Mutating a minibinder against a tetrahydropterin synthase

The target is 6-carboxy-5,6,7,8-tetrahydropterin synthase from Exiguobacterium.

Target sequence: MKNAPFLAPTSVEAKQDGSLIYCKHRVQIVKEVTFDAAHHLFDYDGKCRALHGHTYKLQMGISGFLDNRGMTLDFGDLKAIFKEELEPYLDHRYLNESLPYMNTTAENMCYWIFEQLAKHLPDERDVRVEFVKLYETPTSYAEFRREWLVD

Starting binder: RSFRMNIDTLKEITPEEAKEILGDEIDNDTDSDKFYIYFKEIDGKMYMILKKKGKWYMAEGLDLDY

Folding the sequences together gives this model.
Amino acid sequence: MKNAPFLAPTSVEAKQDGSLIYCKHRVQIVKEVTFDAAHHLFDYDGKCRALHGHTYKLQMGISGFLDNRGMTLDFGDLKAIFKEELEPYLDHRYLNESLPYMNTTAENMCYWIFEQLAKHLPDERDVRVEFVKLYETPTSYAEFRREWLVD
Amino acid sequence: RSFRMNIDTLKEITPEEAKEILGDEIDNDTDSDKFYIYFKEIDGKMYMILKKKGKWYMAEGLDLDY
């Protein structure tokens, strides 16, 4: 029983000409991240509530046709987009300051995140944001979906 | 997790105290004019540590059960 755990696959070598593309259809990937933030929300009477803190869970659904490595979008690239373009406004932030043009409800934040992702995705292989799901608590979330842009 | 700040426990702390509590987490806080927040569990109790206009504060967090 020598070297069985380390046997290399006998598949073709990686090529840039599409030899590693198996699926010819659109595929969605989902990346999940968390961030800690705090905010004041105004109630229906306009009263400022005490400071609330949340650990948010964010799911980002991205679809597209596969590149020559067989990926819709490299998960590392998606993580980098989040860290560079979104995280500075979200993680460890007072949201009323970092997102000043909205009441920072899960609904408004969810749509804002969708917008930012859509602006920063690569323009190739019809890569696009399909949905954003933002959990304010483990059991409560807001969702925005691409198909609702035409409503 | 969701928390409400217990305003009755809000106190100012020194930068040295904040560094002792948060460690390297505060190294990501590069702009003294911005309001930053951190959550820290100490001996089973949740705290909110806040930086605003160059000053540090600490308060107990009251769990919200949504």

All structures and binding effects here come from computation, and none has been measured.

Q: If D33M, F35I and F39N are made in the starting binder, would you predict stronger or weaker binding?

A: Weaker, in the prediction. Binder Phe39, on the second strand, lies against target Asp36, Gly53 and His54. Asparagine trades that packing for backbone hydrogen bonds, and binder Ile37 loses several contacts too. In the preceding loop, Ile35 drops a backbone bond to target Tyr94, while position 33 hardly reaches the target either way. Lost packing is a plausible cause, and the start remains the working design.

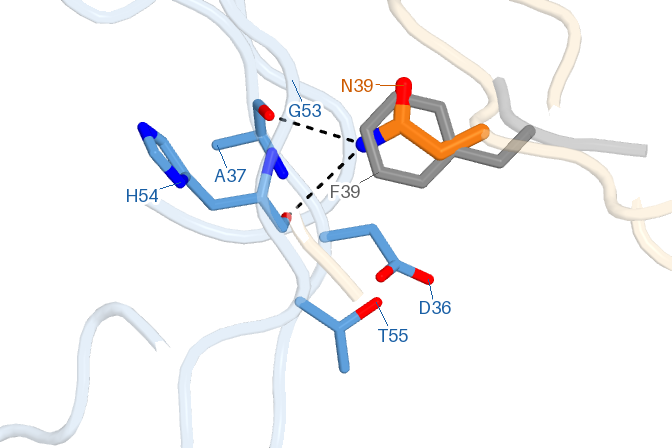
F39N near target Asp36, Gly53 and His54, with the old side chain gray, the new one orange and target residues blue. Each close-up shows one of several predicted models, with close polar atoms joined by dashes; some don't hold up in repeat predictions, and the text doesn't count them.

Q: Suppose you could order the M5F, I7E, F35I, Y66N variant. Should it bind better or worse than the working design?

A: Better; predicted binding improves. Binder loop position 7, previously without a steady contact, now hydrogen-bonds to target His40 and rests against Leu51. On the first strand, Phe5 keeps methionine's hold on target Leu51. Binder Ile35 still lies against target Tyr94 and adds contacts with Arg93 and Glu97, while Asn66 gives up touching target Thr137. Glu7's new foothold may help, but no mutation is isolated. All four enter the working design.

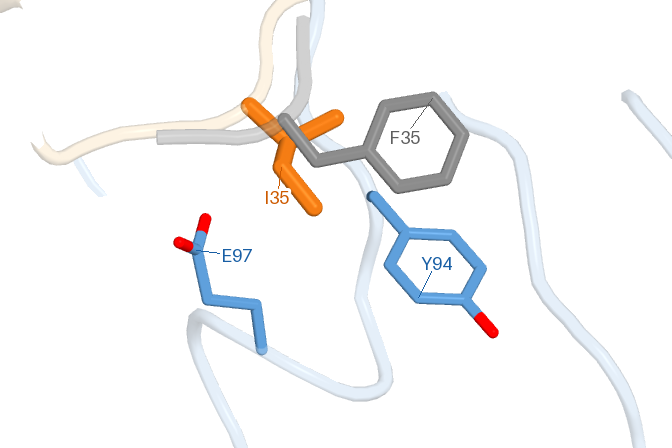
F35I beside target Tyr94 and Glu97.

Q: After S2H, R4D and M48F, does the binder hold the target more or less avidly?

A: Less avidly, the model suggests. On the binder's first strand, Ser2 hydrogen-bonds to target His54 and the backbone of Glu136; histidine offers only packing. Binder Asp4 hydrogen-bonds to target His52, where arginine packed, and third-strand Phe48 adds a contact with target Ala38. These gains may not repay the loss of serine's bonds. The working design stays.

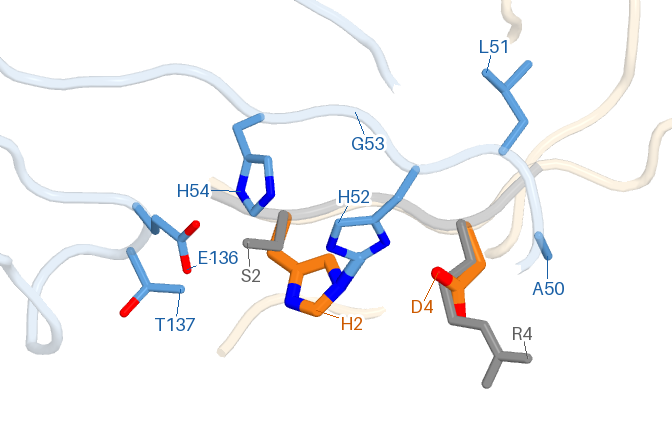
S2H and R4D near target His52, His54 and Glu136.

Q: Does the R4L, K34N, I35D, F39H variant bind less well than the working design?

A: Yes, far less well by prediction. Binder Asp35 gives up packing on target Tyr94 and sets a negative charge beside target Glu97, which probably repels it. Binder His39 no longer packs on target Ala37 and Ala38, though it bonds to the former's backbone. Binder Leu4 still touches target His52, and Asn34 removes a positive charge next to target Arg93, evidently without rescuing the variant. None is kept.

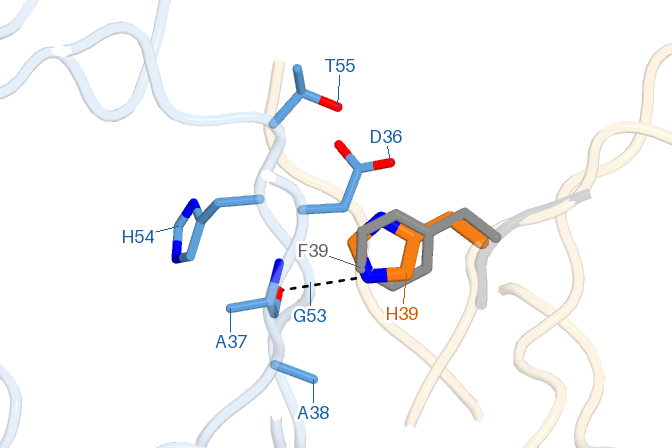
F39H near target Asp36, Ala37, Ala38 and His54.

Q: If F39Y alone is made, would you call the result a stronger or weaker binder?

A: Weaker, as computed. The added hydroxyl comes with hydrogen bonds to the backbone of target Ala37 and His54, but the ring stops packing on those two and on Ala38. Binder Phe5 also slips off target Leu51. This single change suggests that the site values a snug nonpolar ring above extra hydrogen bonds. Phe39 stays.

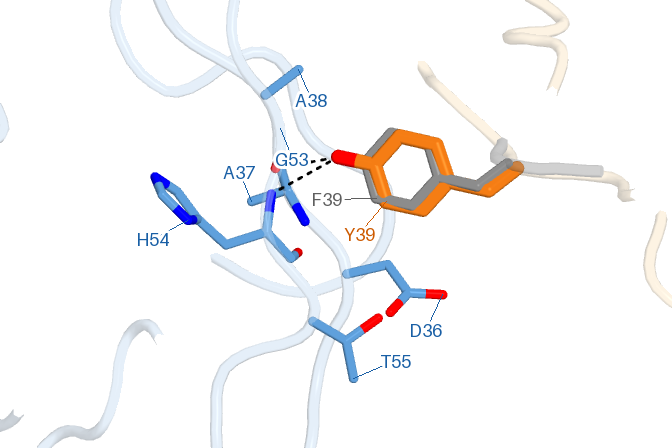
F39Y near target Ala37, Ala38 and His54.

Q: Before ordering S2L, Y36M, F39W, would you expect better or worse binding?

A: Worse; modelled binding drops. Binder Leu2 cannot make serine's side-chain hydrogen bonds. Trp39 keeps most of phenylalanine's contacts but loses target Ala38, so a larger ring brings no evident advantage. On the second strand, binder Met36 retains target Arg93 and adds His92. The losses at positions 2 and 39 may both matter, and the variant is set aside.

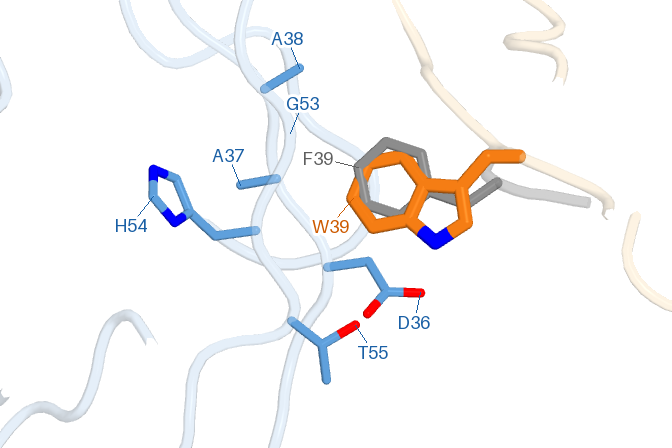
F39W near target Asp36, Ala38 and His54.

Q: With Y36E, F39N and M48I, is the target bound more or less avidly?

A: Much less avidly, according to the prediction. Binder Asn39 replaces all the ring's packing with hydrogen bonding to the backbone of target Ala37. Binder Glu36 leaves target Arg93, despite their opposite charges, and only grazes His92. Binder Ile48 still meets target Leu51. Removing two aromatic rings from one strand probably explains the size of the drop. The working design is unchanged.

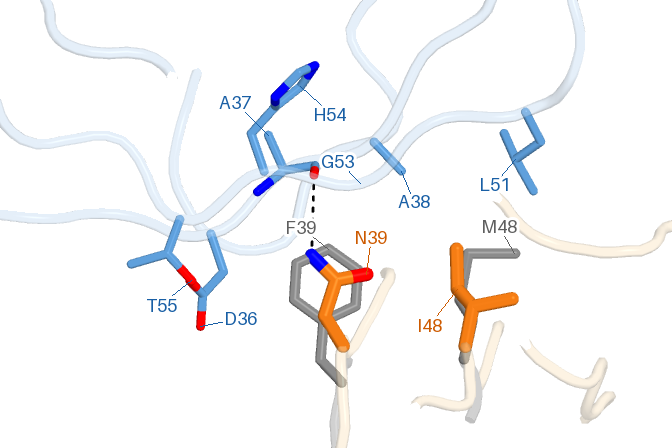
F39N and M48I near target Ala37, Ala38 and Leu51.

Q: Does the R1H, R4Y, M48L variant bind less well than the working design?

A: No, it is predicted to bind about as well. Binder His1 keeps the backbone pairing with target Thr55, which needs no particular side chain. Binder Tyr4 and Leu48 take over the packing on target His52 and Leu51, respectively. The bonds from binder positions 1 and 2 to target Glu136 disappear, so they seem dispensable. With no gain, the mutations are left behind.

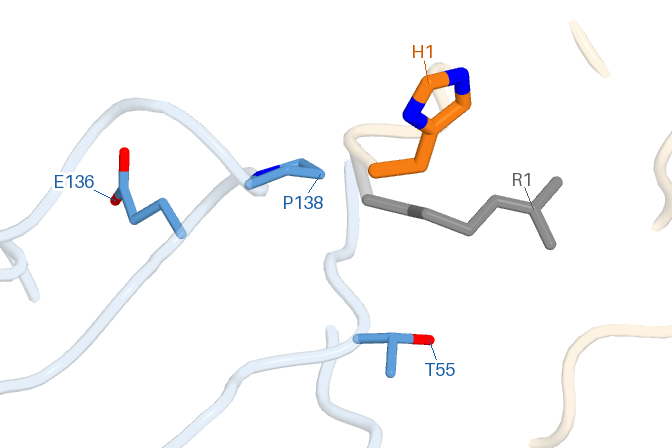
R1H beside target Thr55 and Glu136.

Q: If I37V is made, would you call the binder stronger or weaker?

A: Neither; computed binding is comparable. Like isoleucine, valine on the binder's second strand nestles against target Ala37, Ala38, His92 and Arg93, and its backbone bonds to His92. A branched nonpolar side chain one carbon smaller apparently suffices. The working design retains Ile37.

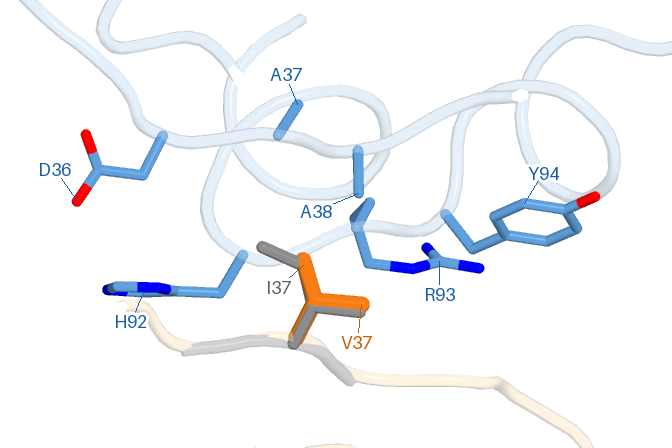
I37V among target Ala37, Ala38, His92 and Arg93.

Q: You are weighing an order for F3V, F5M, E7N. Should it bind better or worse?

A: Worse, going by the model. Binder Val3 and Met5 preserve the backbone pairing with target Gly53 and Leu51, but valine loses the ring's packing on Gly53. The shorter binder Asn7 no longer reaches target His40 or Leu51. This undoes part of the second step's changes and hints that Glu7 matters, though the causes cannot be separated. Nothing carries forward.

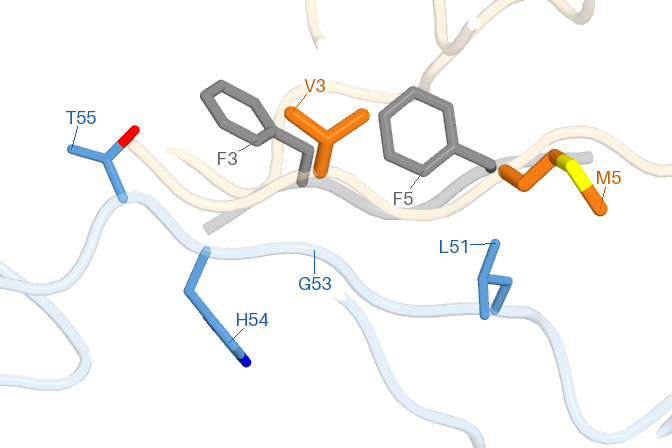
F3V and F5M beside target Gly53 and Leu51.

Q: After E7K, I35F, Y36F and I37L, does the binder bind more or less avidly?

A: Less avidly, the calculation suggests. Binder Lys7 merely brushes target His40, losing glutamate's hydrogen bond and packing. Binder Phe35 keeps target Tyr94 but loses the bond to Arg93 and the packing on Glu97. Binder Phe36 and Leu37 each add a contact, and binder Lys52 gains a salt bridge to target Glu97. The losses at 7 and 35 seem to outweigh these gains, and the working design stands.

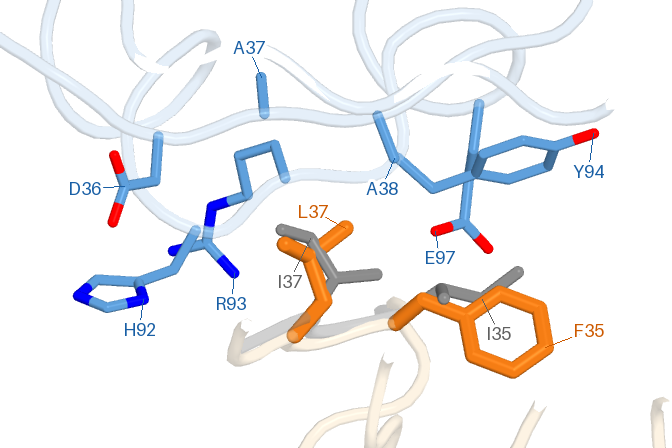
I37L and I35F near target His92, Tyr94 and Glu97.

Q: Does the F3H, R4V, D33W variant bind less well than the working design?

A: No, about equally well in the model. Binder His3 maintains the backbone bond to target Gly53 without packing on it, so that packing looks optional. Binder Val4 still touches target His52, and Trp33, like aspartate, only skims target Glu97. None is adopted.

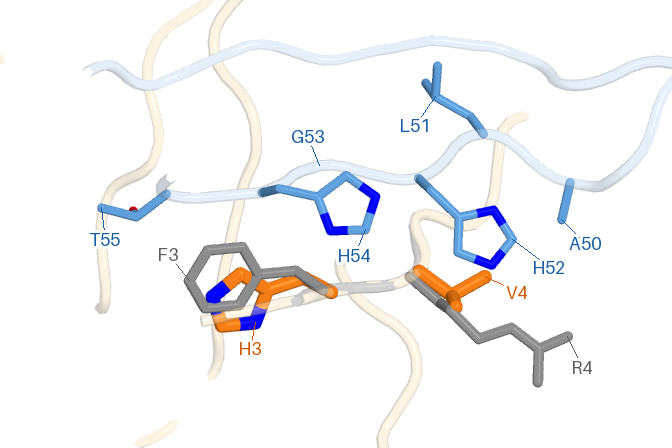
F3H and R4V near target His52 and Gly53.

Q: If R4I is the only mutation, would you call the result stronger or weaker?

A: Stronger, as predicted. Binder Ile4 keeps arginine's contact with target His52 and adds Ala50, although binder Arg1 loses its bond to target Glu136. Isoleucine favors strands and may fit this surface particularly well. Leucine, valine and tyrosine here did not reach Ala50, though each came with other mutations. R4I joins the working design.

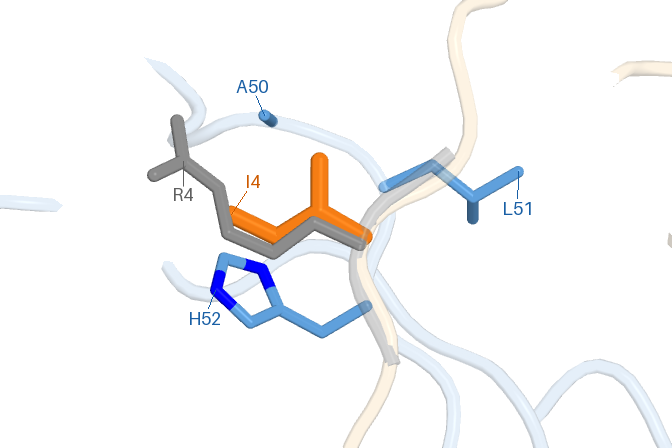
R4I beside target Ala50 and His52.

Q: Thinking of ordering D27T, A59L, D63E, would you expect better or worse binding?

A: Better; computed binding improves. Binder loop position 27 and fourth-strand position 63 have no lasting target contact before or after. Leu59, also on that strand, just grazes target Leu51, which alanine did not. Elsewhere, binder Ile35 gains a backbone bond to target Tyr94. These contacts explain little, and the effect may be indirect, through the binder's fold. All three are carried forward.

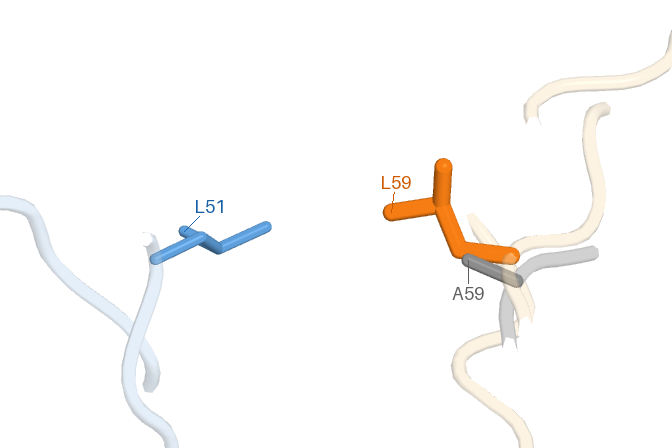
A59L near target Leu51.

Q: After S2D, F3S and E7D, is the target held more or less avidly?

A: Far less avidly, in the prediction. The variant has no reliable bound arrangement, so its contacts cannot be read. The original binder residues engage target His54, Gly53 and His40, respectively. Aspartate and serine favor strands less than phenylalanine does, and Asp7 is shorter than glutamate, so the first strand may lose both shape and anchorage. The working design is kept.

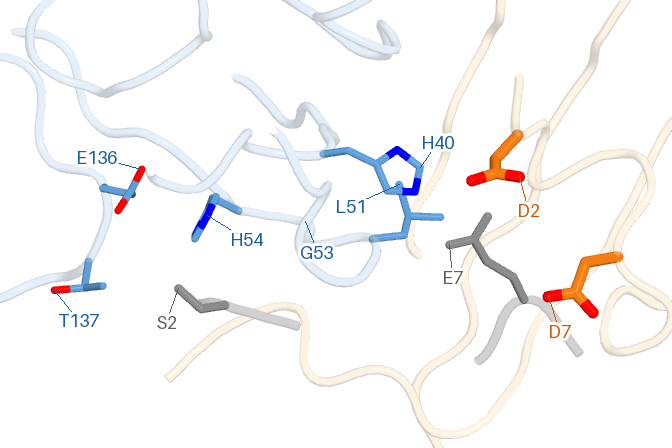
S2D and E7D, with the variant laid onto the earlier design's pose, near target His54 and His40.

Q: Does the F5T variant bind less well than the working design?

A: Yes, less well, as modelled. Binder Thr5 keeps the backbone pairing and still touches target Leu51, even adding a hydrogen bond to its backbone. A small polar side chain probably covers that leucine less fully than phenylalanine does. Phe5 stays.

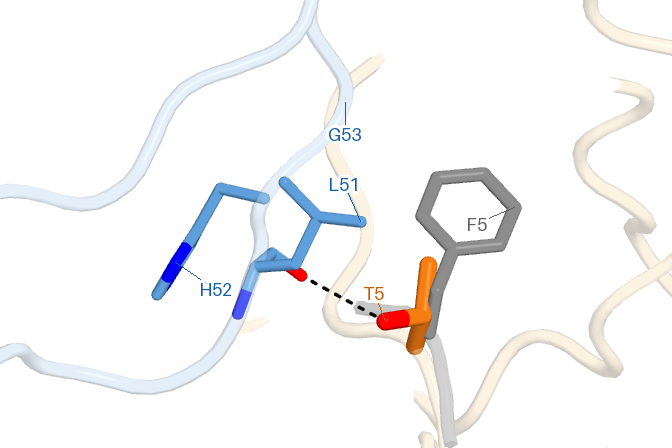
F5T beside target Leu51.

The best design overall combines R4I, M5F, I7E, D27T, F35I, A59L, D63E and Y66N. It is predicted to bind far better than the start, with a confidently modelled interface.

Final binder: RSFIFNEDTLKEITPEEAKEILGDEITNDTDSDKIYIYFKEIDGKMYMILKKKGKWYMLEGLELDN

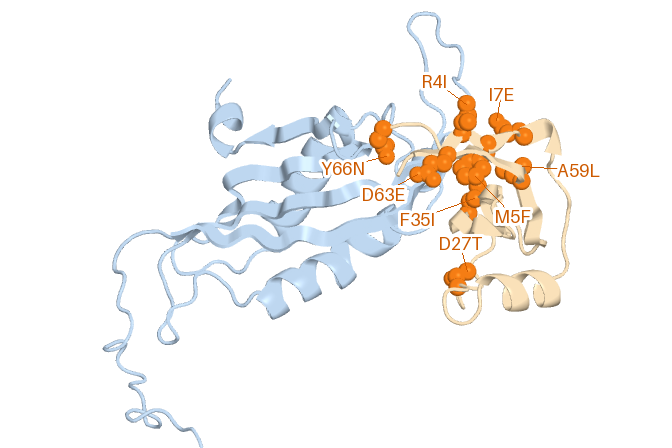
The final complex, with the target pale blue, the binder pale orange and side chains that differ from the start as orange spheres.

The predictions favor two gripping segments. In the first, binder positions 1, 3 and 5 pair through their backbones with target Thr55, Gly53 and Leu51. Single mutations support isoleucine at 4 and a large nonpolar side chain at 5. Combined mutations suggest keeping binder Ser2 and Glu7 for hydrogen bonds to target His54 and His40.

In the second, the predictions favor isoleucine at binder position 35 against target Tyr94, an aromatic ring at 36 against target Arg93, and isoleucine or valine at 37 against target His92. Binder Phe39, lying across target Asp36, Ala38, Gly53 and His54, is worth keeping, since every variant replacing it fares worse. The predictions argue against negative charge beside target Glu97, against altering Ser2, Phe3 and Glu7 together, and against trading nonpolar packing at 5 or 39 for extra hydrogen bonds.